Researcher: The target is a putative glycosyltransferase from Rhodococcus, with this sequence: MALCVLMPVVYRVATPPRTLFMLTDEASGPTVFQNVSLDYISRHYVAAVIVHEDAQLGTRTGPYHVGEFVDRTLTYVSTGEDNSGSTIPQQLVKNIFLFRGEWGVTKIVRKGVEALLAWPFNMIGDRRQLELYLNYAQFGPNLYGVCAASWYYFNRPPWDGNPSDAATLAGLLPLGEDAKRSPGGGVDITSDGQWVVASTVTRARTKVPQRVDEMGGWDGTVETVGILDSASDNNPLDDPDSCSTMPDSVADRLASEGAWWSDQYPS

The starting design is an 83-residue minibinder: SKQYSKPELALLAMAKRNKGDEKARVVLMILEDPDPPSNDQMQLIINISRSILAKEAHKFSEEDLQAMRDAIAYYEQQLAENA

Structure prediction before any mutation:
């Protein structure tokens, strides 16, 4: 009890080195990950994740609406379907502390633990929750966080992300373990076996801009969590930890895949 | 309210008849959305339809295959007009 409550409070200021989600990733090869401060993450990426995953993060009291959680739990128990998304606090508990679920009973227990531990995590604040989420979300097999994902898919630092790339990354979040890079860059939405990823990515490319407009634009969306700057306002080229250079782990993975960059992804 | 073209109605019917197929479910999700398909979604429908016609034609009725051929032509024209 105390350890489970205390660990989220510690992560208010500390960065977890590895998560159980990373350690239990079944894909072969090394984990590709580099931590990056929220100061150096494109506000397009931030806004896209807010509108796609948890539009109420900055306005809600508590980690989720309890009535909605009860309704989703009753629906799941009665039908076997979980048609609602988890909030960012709930997803952080999953990504940091919990194993991947493979069975329906395990999924129910995992969701119950996520809901319980989300309350301490909500106390770390909206901006820190976003920072942890964007660093520990899965964007591919063994691929975690927007620093690695931005370089791996788009050949650019995370502070230079544009709206289209932001919507694409948001579309990966329900299916991060299934995502693949195209040989010439970008997310593969054309190969056999990528049809569901293509569905979620192409839907996000349409819905994210619409939802952002509904929240008052890209700036209005990030203002809901107290963000009033752009990533470039924080002088990322002056900080070696800004992910302004492609991480060695990303470069190594691209080389091992024989990857190249089409004209859509110039350096 | 969403309006469907004739090729889209036939494709929607194909998708509903074949809900057990993952590709058909993706097509169904795109067509049932209140918003018209984006250029990326039109291309996804074309890619799915071509994949089925090339590799899995034996799994679908001739009516369904014809709906896919007509949808490819329709969405290729739409994409050309949007270019």

How does it sit?

Modeller: Every structure and outcome here is a computed prediction, untested by experiment. The binder lies along a target helix, surrounding the target's Trp195 with Lys23 and Val26 from its own helix 2 and Leu44, Asn47, Ile48 and Ser51 from helix 3. Charged pairs flank this patch. On one side, binder Lys55 meets target Asp192. On the other, binder Asp33, Asp35 and Asp40 face the target's basic Arg203, Arg205 and Lys207.

Researcher: Each step mutates the incumbent, the best design so far. What comes of D35Y with K55R?

Modeller: Asp35, in a binder loop, forms a salt bridge with target Lys207 and a hydrogen bond to Gln210, while Lys55 pairs with target Asp192. The variant is a much poorer predicted binder. Arg55 keeps its salt bridge, and binder Ser38 gains a hydrogen bond to target Thr206, but Tyr35 merely rests against Lys207. Losing the aspartate's polar contacts is the likely cost, though the mutations are not separated.

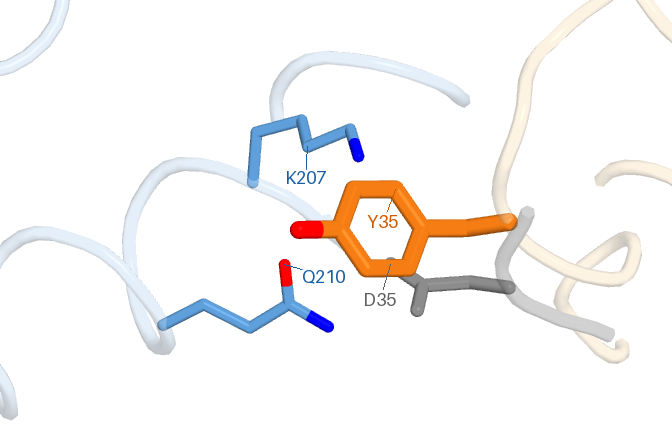
D35Y beside target Lys207 and Gln210, with the old side chain gray, the new one orange and target residues blue. Only one of the repeated predictions is pictured each time, with dashes for its possible hydrogen bonds; the text follows the consensus of the predictions, so the two can differ.

Researcher: What about E22V and L44Y?

Modeller: Glu22 lies against target Val196, and Leu44 against target Trp195, Ala198 and Ser199. Together the mutations are predicted to diminish binding sharply, so the starting design stays. The variant cannot be placed reliably, which leaves its contacts unknown. A tyrosine may be too bulky for a spot so close to the target helix.

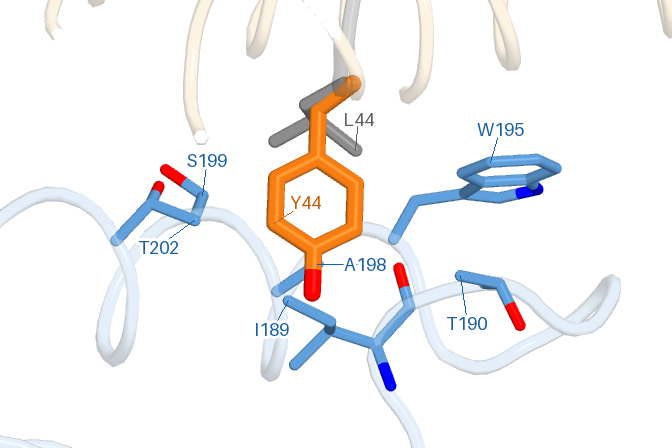
L44Y laid onto the earlier design's pose, near target Trp195, Ala198, Ser199 and Thr202.

Researcher: And M29N alone?

Modeller: Met29, in helix 2, only grazes target Ser199. This mutation is predicted to be advantageous and joins the incumbent. Asn29 makes no lasting contact with the target, so the contacts do not explain the gain.

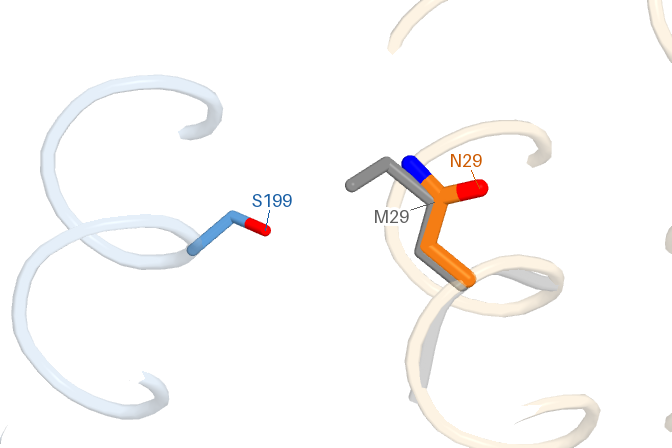
M29N next to target Ser199.

Researcher: With Asn29 in place, how do D40E and L44A fare?

Modeller: Asp40, in helix 3, touches target Thr202 and forms a salt bridge with Arg205, while Leu44 sits in the patch around target Trp195. The pair is predicted to be very damaging and is dropped. No dependable binding arrangement emerges. Alanine would plausibly leave a gap where leucine covered the target helix, but this step cannot apportion the loss.

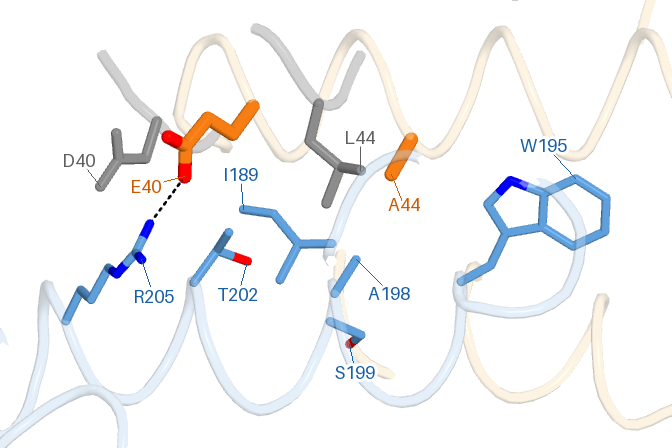
L44A and D40E with target residues including Trp195, Ala198, Thr202 and Arg205.

Researcher: What happens with S38E and Q41N?

Modeller: Both positions make only glancing contact, loop residue Ser38 with target Thr206, and Gln41 of helix 3 with target Thr202 and Arg203. The result is a far poorer predicted binder, and the incumbent stands. Its placement is uncertain, and such light original contacts offer little explanation. Even beside a basic stretch of the target, an added acid is no guarantee of a gain.

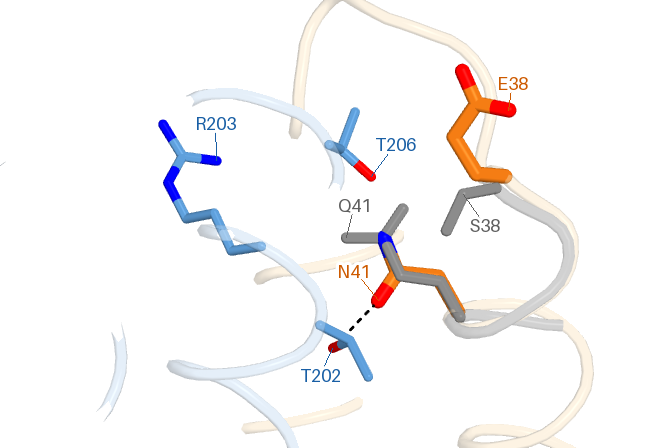
Q41N and S38E near target Thr202, Arg203 and Thr206.

Researcher: How about V26E, L44Q and N47D together?

Modeller: All three original residues touch target Trp195. In the incumbent, Val26 also reaches target Val196 and Ser199, and Leu44 reaches Ala198 and Ser199. These mutations are predicted to diminish binding greatly, and none is kept. The binder finds no convincing position. A reasonable inference is that polar and charged groups, which are costly to strip of water, make a poor surround for a tryptophan ring.

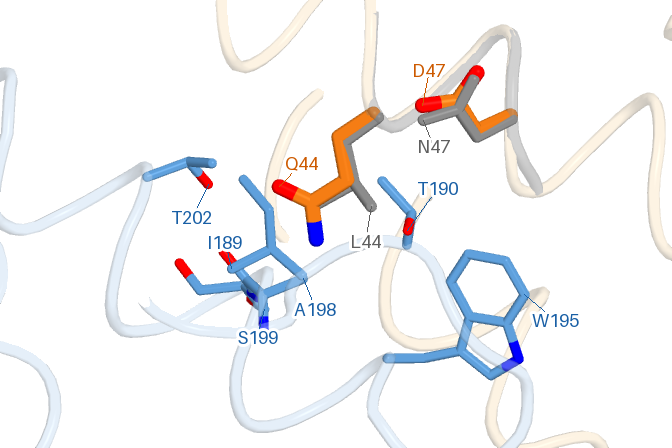
L44Q and N47D laid onto the earlier design's pose, around target Trp195, Ala198 and Ser199.

Researcher: And S38T, D40L and L44M?

Modeller: Ser38 brushes target Thr206, Asp40 meets target Thr202 and Arg205, and Leu44 covers target Trp195, Ala198 and Ser199. The combination is predicted to be severely damaging and is set aside. The new contacts cannot be read with confidence. Leucine at 40 cannot form a salt bridge, and flexible methionine may fit less snugly at 44, but any of the three could contribute.

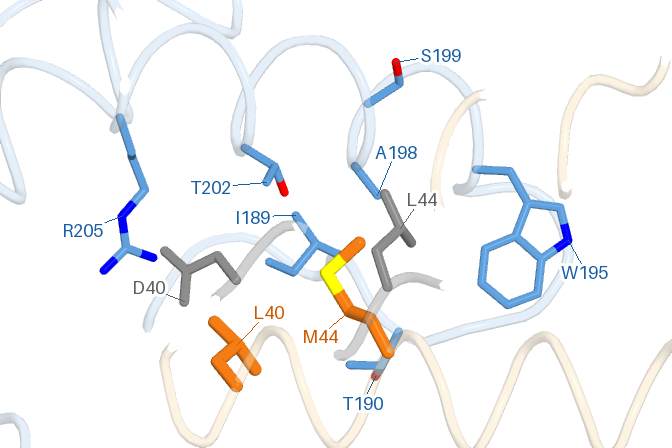
L44M and D40L facing target residues including Trp195, Ser199, Thr202 and Arg205.

Researcher: What do E22P and D40Y do?

Modeller: They replace the glutamate against target Val196 and the aspartate paired with target Arg205. This is a much poorer predicted binder than the incumbent, which remains. There is no trustworthy bound structure to inspect. Proline lacks a backbone amide hydrogen and may disturb helix 2, while tyrosine removes the charge that complemented the arginine.

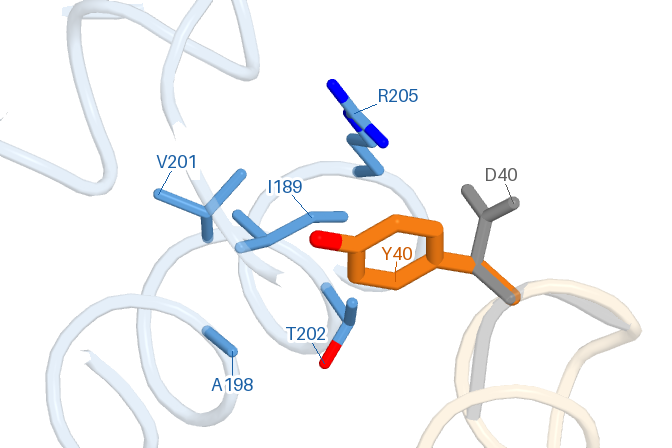
D40Y laid onto the earlier design's pose, near target Val201, Thr202 and Arg205.

Researcher: What of V26S with L44F?

Modeller: Val26 and Leu44 approach target Trp195 and Ser199 from different binder helices. Changing them this way is predicted to diminish binding heavily, so neither mutation carries forward. How the variant would dock is unresolved. Serine offers less nonpolar surface than valine, and phenylalanine, although hydrophobic, may be too large and rigid for leucine's place.

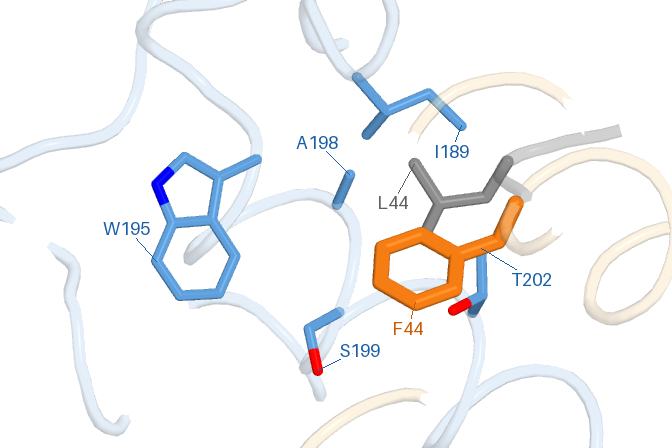
L44F beside target Trp195, Ala198, Ser199 and Thr202.

Researcher: And D40E with S49L?

Modeller: Asp40 contacts target Thr202 and Arg205, whereas Ser49, also in helix 3, has no regular partner on the target. The pair is predicted to boost binding, giving a new incumbent. Glu40 preserves both the Thr202 contact and the salt bridge, and Leu49 stays off the target. The longer acid may reach more comfortably, or both residues may favor the helix, so neither gets sole credit. This also suggests that L44A was the main problem when it accompanied D40E.

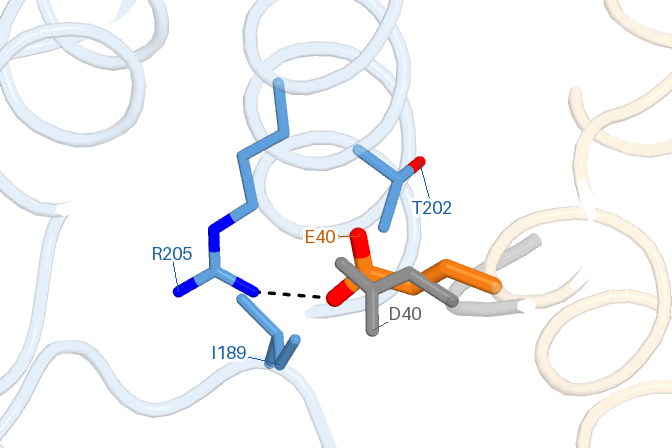
D40E with target Ile189, Thr202 and Arg205.

Researcher: On that incumbent, what does L44I do alone?

Modeller: Leu44 still lies against target Trp195, Ala198 and Ser199. The isoleucine variant is a poorer predicted binder, so leucine stays. Ile44 keeps Ala198 and picks up target Thr202, but loses Trp195 and Ser199. The two side chains are isomers, so shape probably matters here: branching nearer the backbone seems to draw the contact away from the tryptophan.

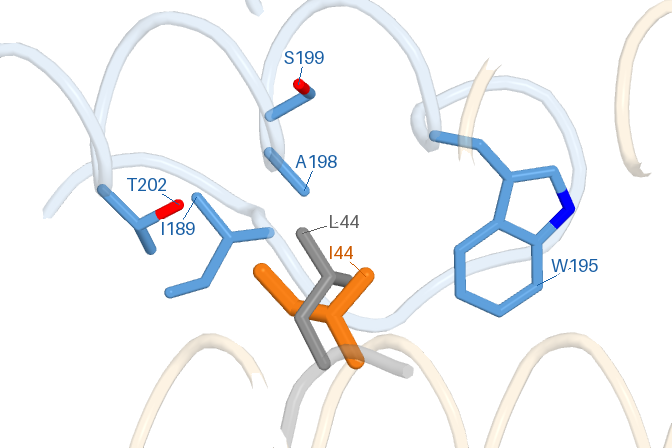
L44I among target Ile189, Trp195, Ala198, Ser199 and Thr202.

Researcher: How does A54E fare?

Modeller: Ala54 is in helix 3 and makes no consistent target contact. The mutation is predicted to be tolerated, with essentially no change, and the incumbent keeps alanine. Glu54 finds no target partner either, which fits the neutral result.

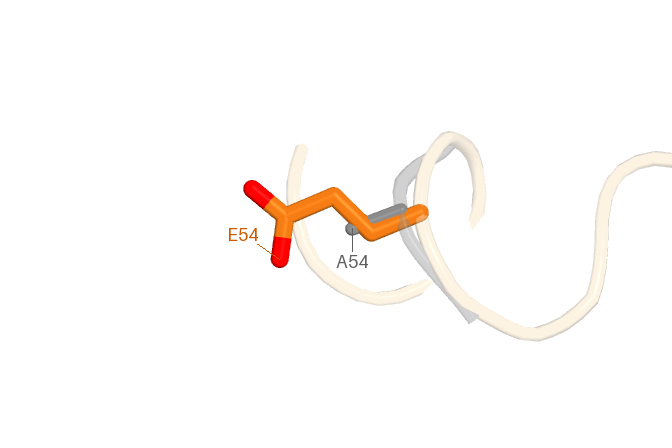
A54E, with no target residue close enough to be drawn.

Researcher: What about E22D and K55Y?

Modeller: Glu22 rests on target Val196, and Lys55 forms the salt bridge to target Asp192. This step is predicted to be highly damaging and is not retained. Neither new residue holds a contact with the target. Aspartate is probably too short to reach the valine, and tyrosine lacks lysine's positive charge. Either loss, or both, could be responsible.

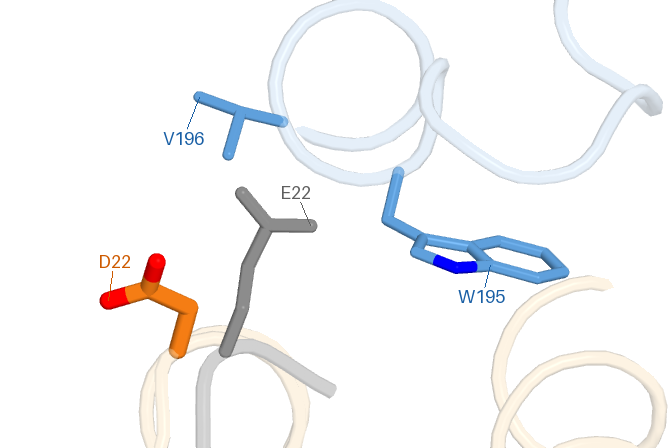
E22D near target Trp195 and Val196.

Researcher: And A54E combined with E56D and M68I?

Modeller: Ala54 and Glu56 in helix 3 and Met68 in helix 4 all lack persistent target contacts. The variant is a better predicted binder and becomes the incumbent. The replacements do not engage the target either, so contacts leave the gain unexplained. Since A54E alone was neutral, the other mutations or the combination presumably matter, perhaps through the binder's own fold.

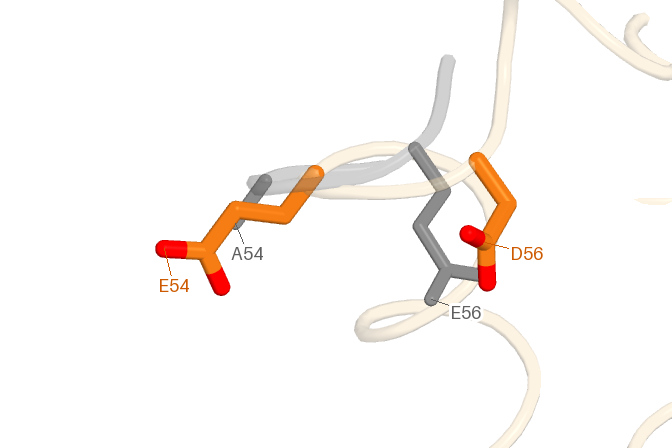
A54E and E56D, with no target residue near enough to be shown.

Researcher: Which design comes out best overall?

Modeller: That one, carrying M29N, D40E, S49L, A54E, E56D and M68I. It is a far better predicted binder than the start, and its interface is modelled with confidence.

Its sequence is: SKQYSKPELALLAMAKRNKGDEKARVVLNILEDPDPPSNEQMQLIINILRSILEKDAHKFSEEDLQAIRDAIAYYEQQLAENA

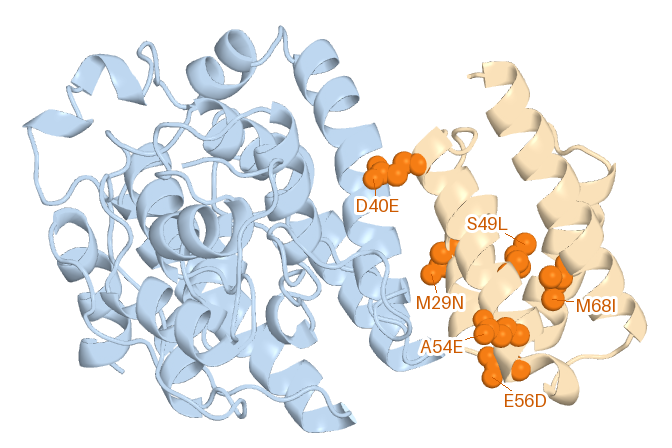
The final complex, with the target pale blue, the binder pale orange and side chains that differ from the start as orange spheres.

Researcher: So what does this target want from a binder?

Modeller: The predictions favor a close fit around target Trp195, supplied by binder Lys23, Val26, Leu44, Asn47 and Ile48. The clearest preference is for leucine at 44, where even isoleucine falls short. Smaller, polar, aromatic and methionine replacements all fare badly, though always alongside other mutations. With the same caveat, position 26 seems to need a nonpolar side chain, and position 22 does best with glutamate reaching target Val196.

They also favor matching charges on both flanks. In the final design, target Asp192 takes salt bridges from binder Lys23 and Lys55 and a hydrogen bond from Ser51. At the basic end, binder Asp33 pairs with target Arg203 and Lys207, Asp35 with Lys207, and Glu40 with Arg205, where aspartate also serves. Nearby, binder Ser38 hydrogen-bonds to target Thr206, and Gln41 touches target Thr202.

Variants that remove these charges or put acids around the tryptophan are disfavored. The predicted gains come from steps that preserve the central patch and its salt bridges while changing positions with little or no target contact.